Minibinder variants against a bacterial DUF4440 domain-containing protein

The starting design was a 93-residue minibinder that laid its strands and loops against a bacterial DUF4440 domain-containing protein. Every structure and every verdict on binding here was computed, not measured.

Target sequence: MGPGRCEAAPRGLGEGGHMGSSKEQAIFDEIVAFGQAWNRGDARAAASFFSEDAVRVDASGNVQQGRAEIEAAYYRLFHETMPGAVAKIDRGTIRTLSPVLAVWQAGLEISMPGSGPPLRGHVVQVMEKVGGRWRIVESHPKFFWSPFRPAT

Starting binder: MRLRARAYLVQPEDAPDGPADTPYTQVRLIDLDTGETLYVLWPASQPPPRGAPAFAMEPDGEVTRIVTDPAELAAIWDAAEEAVREYRRRAGR

Predicted complex (target, then binder):
């Protein structure tokens, strides 16, 4: 077996032996597929990675309760708020809480065509294994950037 | 909504922790009724991208609200463009 850590490869790179537990690899595979749906601007596909009763709290503090509200929020995001937005999502880290419960968190960057510089952020997602598949049950993105501040 | 706005042309070397590695225009706005601090920014080589979101932030840089409501954005961009015009008047003298 190779060393324990997966390198920070682009999303979708899934060859080679296991880099961690098979649980961790299954979670990473779900996150990669979620990011691909997000980057296609496919709100239904992106929301399908959430459990039916999942909760998402967006950066403005708006709460989406359930997959249908999450889908509607992604639809507005992809078609109204940030059309053409592309996310670069870091591999992140996984903290296992139980055989069926884990926390994934990662840095990310969102770019928008024709707009200002990328929006930097961090996301925490609680993952639950249901029916043999890992789903997002909680999602909490936050965004930051450092504006220029003139000297006092 | 009553806004006070100030524009800056930012060179990346003067803001090494900043959001861009090319020159950009930044407008900082303060909502005089709520105290909320808002930002819009874009590459200096481009015209103001009206309709793009604005960002409310805490002093530590955490984005607390992404502004997308069209009426609110119209007020923000009107104030931002006036601030840019004022900046250019001062720089052109």
């Amino acid at each position: 077996m190779g060393p324990g850590r997966c390198e920070a490869a682009p999303r979708g790179l899934g060859e080679g032996g296991h880099m961690g537990s098979s649980k961790e690899q299954a979670i990473f595979d779900e996150i990669v597929a979620f990011g691909q749906a997000w980057n296609r601007g496919d709100a239904r596909a992106a929301a399908s990675f959430f459990s039916e009763d999942a909760v998402r709290v967006d950066a403005s503090g708006n709460v989406q309760q359930g997959r249908a509200e999450i889908e509607a929020a992604y639809y507005r995001l992809f078609h109204e708020t940030m059309p053409g937005a592309v996310a670069k999502i870091d591999r992140g880290t996984i903290r296992t809480l139980s055989p069926v419960l884990a926390v994934w968190q990662a840095g990310l960057e969102i770019s928008m065509p024709g707009s200002g510089p990328p929006l930097r952020g961090h996301v925490v997602q609680v993952m639950e294994k249901v029916g043999g598949r890992w789903r997002i049950v909680e999602s909490h993105p936050k965004f930051f950037w450092s504006p220029f501040r003139p000297a006092t | 909504m009553r806004l006070r706005a100030r524009a800056y042309l930012v060179q990346p070397e003067d803001a090494p922790d900043g959001p861009a590695d090319t020159p950009y225009t930044q407008v900082r706005l303060i909502d005089l009724d709520t105290g909320e601090t808002l930002y819009v920014l874009w590459p200096a080589s481009q015209p103001p991208p009206r309709g793009a979101p604005a960002f409310a932030m805490e002093p530590d840089g955490e984005v607390t609200r992404i502004v997308t409501d069209p009426a609110e954005l119209a007020a923000i961009w009107d104030a931002a463009e006036e601030a840019v015009r004022e900046y250019r008047r001062r720089a052109g003298r």

Binder Gly61 and Val63 formed backbone hydrogen bonds with target Trp145 and Phe143, and between them Glu62 made a salt bridge to target Lys142. Binder Pro19, Tyr39, Leu41 and Met57 gathered around Trp145, while Tyr8, Val10, Ala15 and Gln26 met target Phe148. Each step mutated the baseline, meaning the best design so far, and mutations were carried forward only where stated.

Step 1. The Leu41Val variant looked, in prediction, like neither a better nor a worse binder than the baseline. On binder strand 3, leucine had rested against target Gly116, Pro117 and Trp145. Valine kept the latter two contacts and formed a backbone hydrogen bond with Gly116, so a smaller hydrophobic side chain apparently sufficed. Leucine stayed.

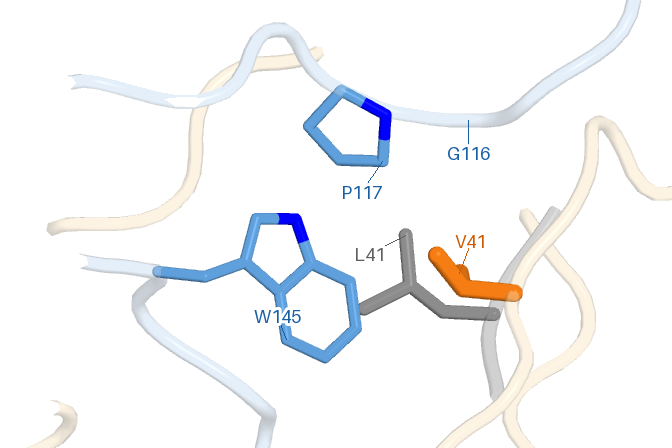
Leu41Val beside target Gly116, Pro117 and Trp145, with the old side chain gray, the new one orange and target residues blue. In every panel, a dashed line is a polar contact in that particular model; only those that persist from model to model count as bonds in the text.

Step 2. Under Tyr24Phe+Arg65Tyr, predicted affinity fell sharply. Tyr24 on strand 2 had only grazed target Phe148, and Arg65 on strand 5 had grazed target Ala59 and Ser60. The variant could not be placed reliably, and those faint contacts explained neither the loss nor which mutation caused it.

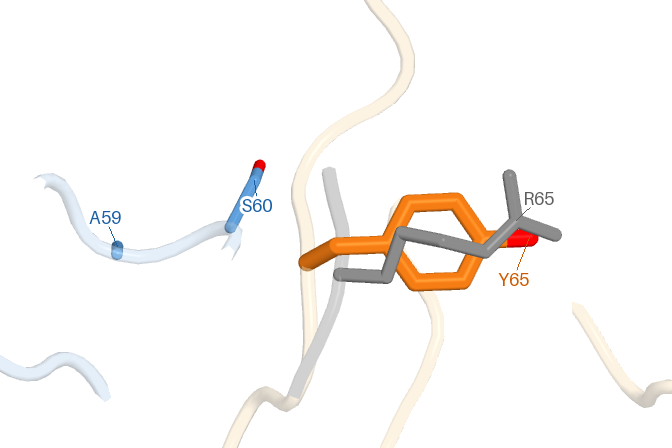
Arg65Tyr beside target Ala59 and Ser60.

Step 3. When Asp17Tyr was applied, binding was expected to weaken. The loop aspartate had lain just within reach of target Arg120 and Ser146, and the variant had no dependable pose. Replacing a small negative group near an arginine with a bulky neutral ring may have removed a useful attraction.

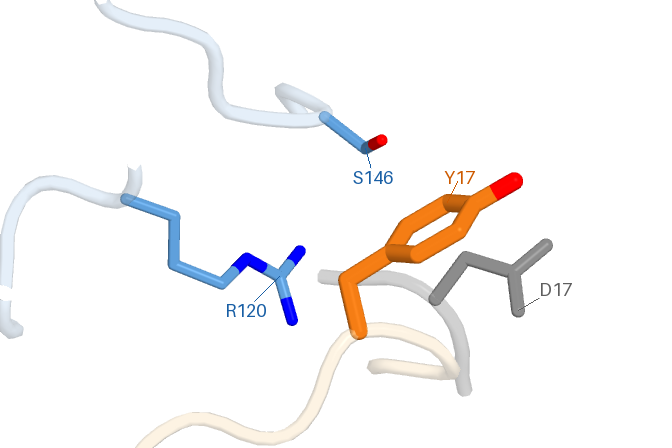
Asp17Tyr, overlaid on the earlier pose, with target Arg120 and Ser146.

Step 4. The Pro19Asn variant was predicted to be a far better binder and became the baseline. The loop proline had leaned on target Pro117 and Trp145, whereas asparagine lay against target Pro118 and hydrogen-bonded to its backbone. Nearby, binder Asp14 replaced Ala15 against target Phe148, and binder Pro16 reached target Ser146 and Pro147. Unlike proline, asparagine can donate hydrogen bonds, which probably suited the exposed carbonyls of this proline-rich target loop.

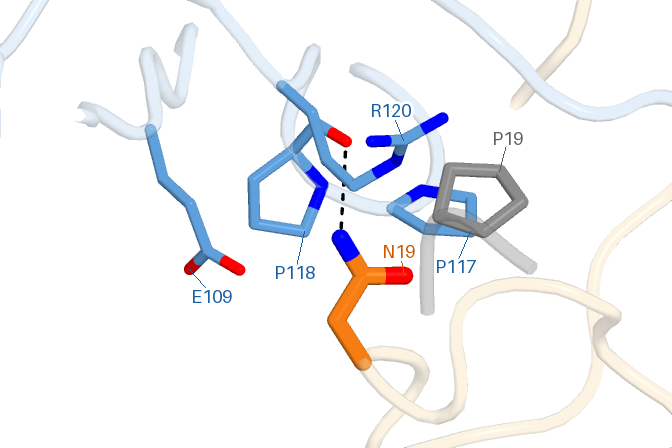
Pro19Asn, with the old binder overlaid on the new pose, near target Glu109, Pro117, Pro118 and Arg120.

Step 5. Under Tyr8Phe+Gly61His, computed affinity dropped steeply. Tyr8 on strand 1 had covered target Phe148 and Pro150, and loop residue Gly61 had paired with the backbone of target Trp145. No trustworthy pose emerged. Histidine may have crowded that close backbone pairing, though the loss of the tyrosine hydroxyl was not tested separately.

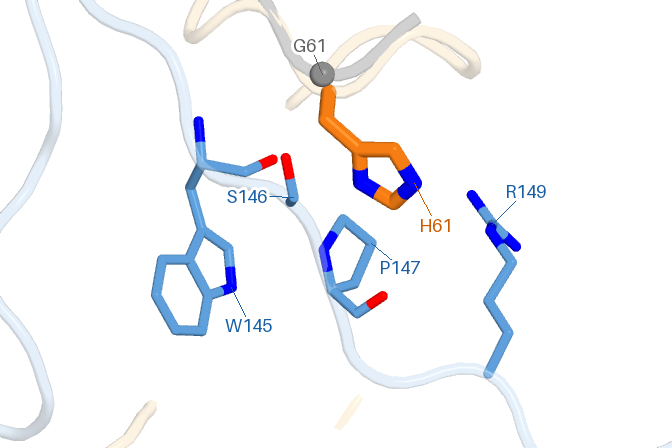
Gly61His, overlaid on the earlier pose, with target Trp145, Ser146, Pro147 and Arg149.

Step 6. With Glu62Asp, the hold on the target was predicted to weaken greatly. The loop glutamate had bridged to target Lys142 and lain against Phe144; the variant's placement was uncertain. Aspartate keeps the charge but is one methylene shorter, which suggested that reach mattered here.

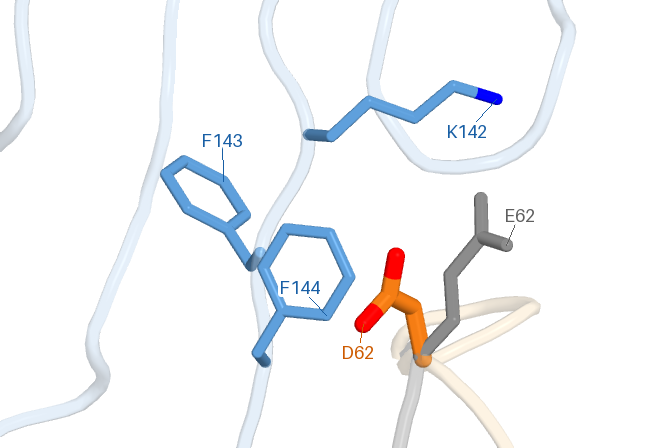
Glu62Asp, overlaid on the earlier pose, with target Lys142, Phe143 and Phe144.

Step 7. The Thr64Leu variant was modelled as a far worse binder. Both side chains at this strand 5 position merely brushed target Ala59 and Ser60, so local contacts did not explain the result. The effect may have been indirect, since binder Asn19 lost its hydrogen bond to target Pro118 and binder Ile66 left target Thr81.

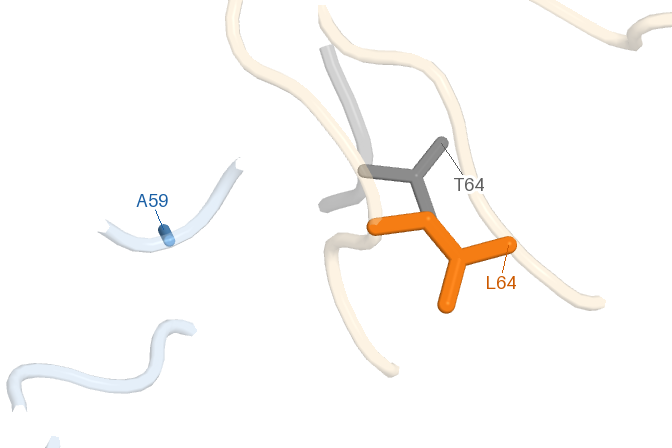
Thr64Leu beside target Ala59.

Step 8. Under Pro43Ile+Phe55Tyr, predicted affinity moved downward. Pro43 on strand 3 had sat against target Gly114 and Ser115; isoleucine touched Ser115 and Gly116 and made a backbone hydrogen bond to Gly114. On strand 4, either ring at position 55 met target Leu119. Binder Asp17, however, lost contacts with target Arg120 and Ser146, a possible cost that this pair alone could not assign to either mutation.

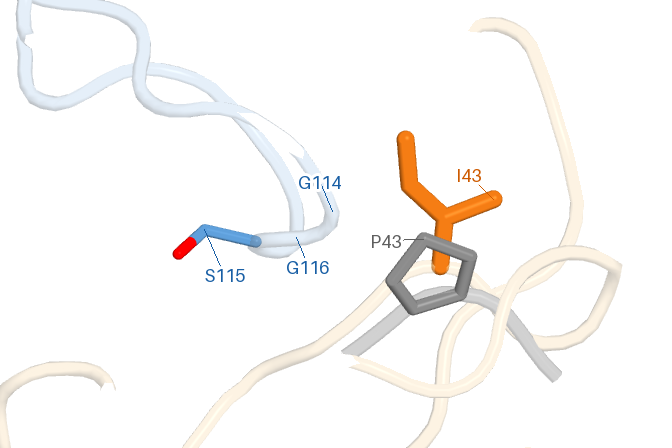
Pro43Ile beside target Gly114, Ser115 and Gly116.

Step 9. When Leu41Gln was applied, binding was expected to loosen. Glutamine still touched target Trp145 but gave up leucine's contacts with Gly116 and Pro117, and binder Asp14 and Gln26 no longer rested against target Phe148. Position 41 apparently needed to engage the Pro117 loop as well as the tryptophan, as valine had.

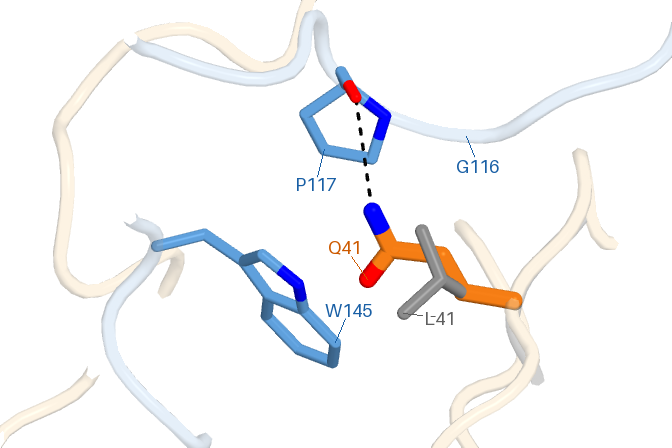
Leu41Gln beside target Gly116, Pro117 and Trp145.

Step 10. The Ala20Met variant looked like a much poorer binder in prediction. The loop alanine had fitted against target Pro117, whereas methionine found no steady partner and the binder adopted a different pose. There was probably too little room for the longer side chain.

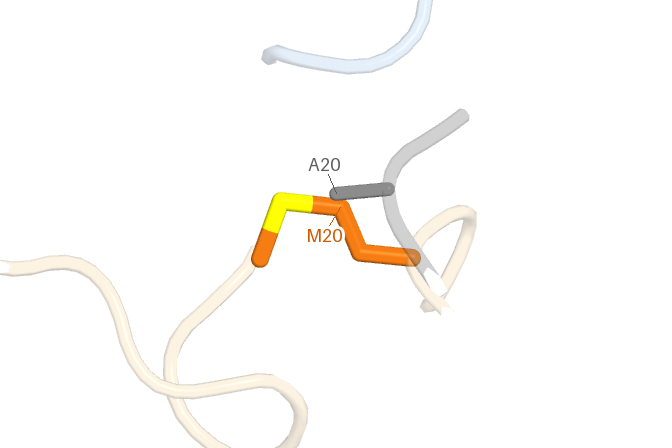
Ala20Met, with the old binder overlaid on the new pose and no target residue near enough to draw.

Step 11. Under Pro43Thr, computed affinity declined. Threonine stayed against target Gly114 and added a backbone hydrogen bond to it, but left Ser115. As in step 8, binder Asp17 lost contacts with target Arg120 and Ser146. Both replacements supplied the backbone NH that proline lacks, yet both variants fared worse, suggesting that proline's rigid shape was worth more than the extra bond.

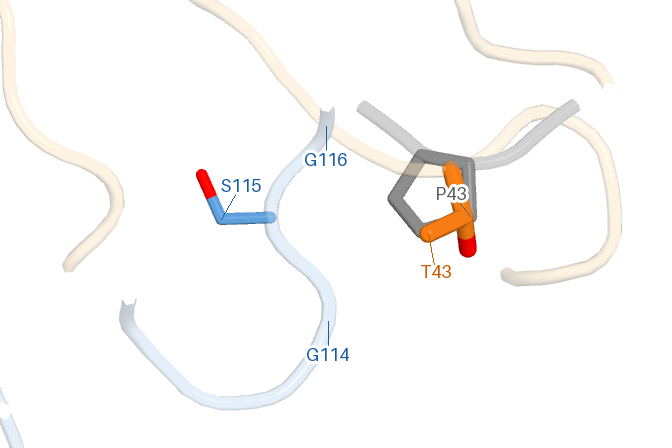
Pro43Thr beside target Gly114, Ser115 and Gly116.

Step 12. With Asp17Glu+Met57Tyr, binding was predicted to weaken severely. Asp17 had made a salt bridge to target Arg120 and hydrogen bonds to the side chain and backbone of Ser146; glutamate kept only the salt bridge. On strand 4, Tyr57 retained methionine's contact with target Trp145 and added Pro147. Either an overlong acid or a bulky ring could have disturbed the fit.

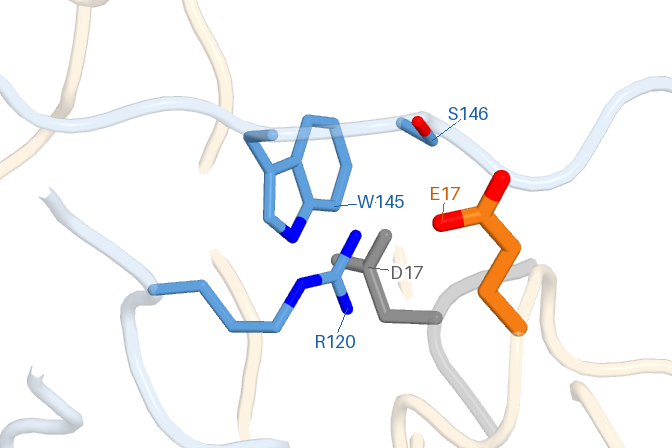
Asp17Glu beside target Arg120, Trp145 and Ser146.

Step 13. The Tyr24Trp+Gln26Leu variant was modelled as a far weaker binder. On strand 2, Tyr24 had touched target Pro117, while Gln26 had lain along target Pro147 and Phe148 and hydrogen-bonded to the latter's backbone. No reliable pose remained. Leucine's side chain cannot make that bond and tryptophan needs more room, so either may have contributed.

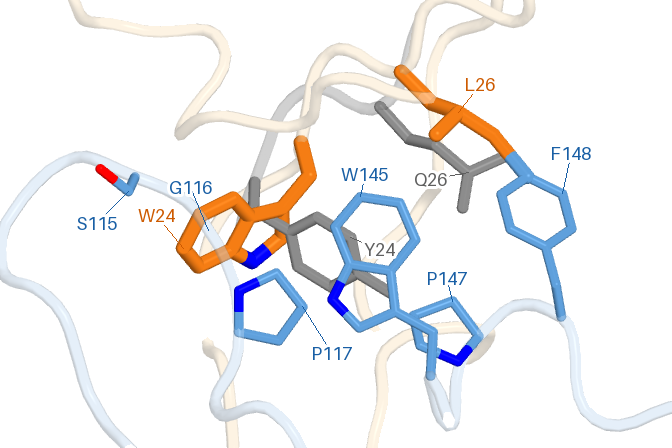
Tyr24Trp+Gln26Leu near target Pro117, Trp145, Pro147 and Phe148.

Step 14. Under Gln26Glu+Leu41Arg, predicted affinity moved upward, and both mutations entered the baseline. Glu26 kept the hydrogen bond to the target Phe148 backbone but shed glutamine's packing. Arg41 remained against target Pro117 and Trp145 and added hydrogen bonds to the backbones of Pro117 and Pro118. Its aliphatic stem plausibly stood in for leucine while its tip reached the carbonyls, although neither mutation was tested alone.

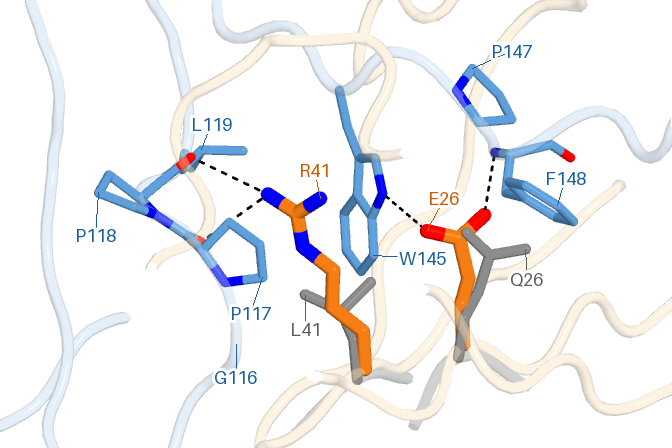
Gln26Glu+Leu41Arg near target Pro117, Pro118, Trp145 and Phe148.

Step 15. When Met57Val was applied, binding was expected to strengthen, and valine joined the baseline. Both residues touched target Trp145. Binder Val63 gained contact with target Phe144, while binder Asp17 lost some contacts with target Ser146 and binder Pro59 lost its hydrogen bond to target Arg149. These mixed changes gave no clear explanation, though a compact, beta-branched residue may have steadied strand 4.

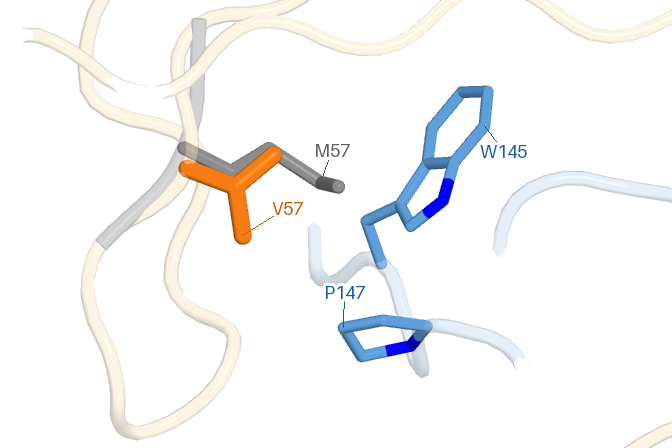
Met57Val beside target Trp145 and Pro147.

Step 16. The Arg41Tyr variant was predicted to be a worse binder than the baseline. Tyrosine covered target Gly116, Pro117 and Trp145 and kept the hydrogen bond to Pro117, but not the one to Pro118. Binder Asn19 also lost a hydrogen bond to target Glu109, and binder Phe55 left Trp145. A rigid ring with one hydroxyl seemed a poorer match for this loop than arginine's flexible set of donors.

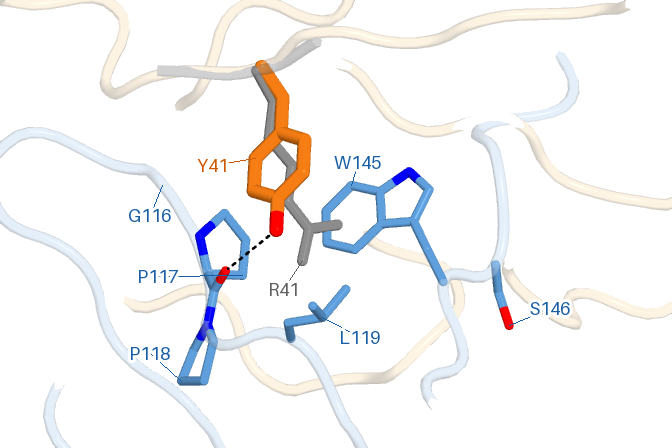
Arg41Tyr near target Gly116, Pro117, Pro118 and Trp145.

The best design overall came from step 15 and carried Pro19Asn+Gln26Glu+Leu41Arg+Met57Val. Its interface was modelled with confidence, and it was predicted to bind far better than the start.

Final binder: MRLRARAYLVQPEDAPDGNADTPYTEVRLIDLDTGETLYVRWPASQPPPRGAPAFAVEPDGEVTRIVTDPAELAAIWDAAEEAVREYRRRAGR

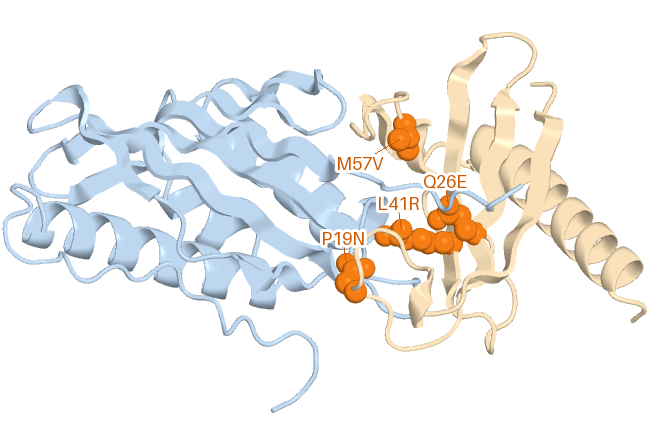
The final complex, with the target pale blue, the binder pale orange and side chains that differ from the start as orange spheres.

Taken together, the predictions favored a binder that paired its backbone with target Phe143 and Trp145 through Val63 and Gly61, with a full-length glutamate at position 62 reaching target Lys142. Aromatic and hydrophobic binder residues Tyr39, Phe55 and a compact Val57 surrounded Trp145, while Tyr8 and Val10 covered target Phe148. Along the target's Pro117 and Pro118, the favored side chains were hydrogen-bond donors: Asn19 and Arg41, the latter tested only alongside Glu26. A short acid at binder position 17 linked target Arg120 and Ser146, and a small Ala20 and rigid Pro43 were best retained.

The predictions disfavored bulk at binder positions 17 and 20, a shorter acid at 62, leucine at 64, and glutamine or tyrosine at 41 relative to the residues they replaced. Mutations at 8, 24, 61 and 65 also fared badly, but only in pairs, so their individual costs remained unknown.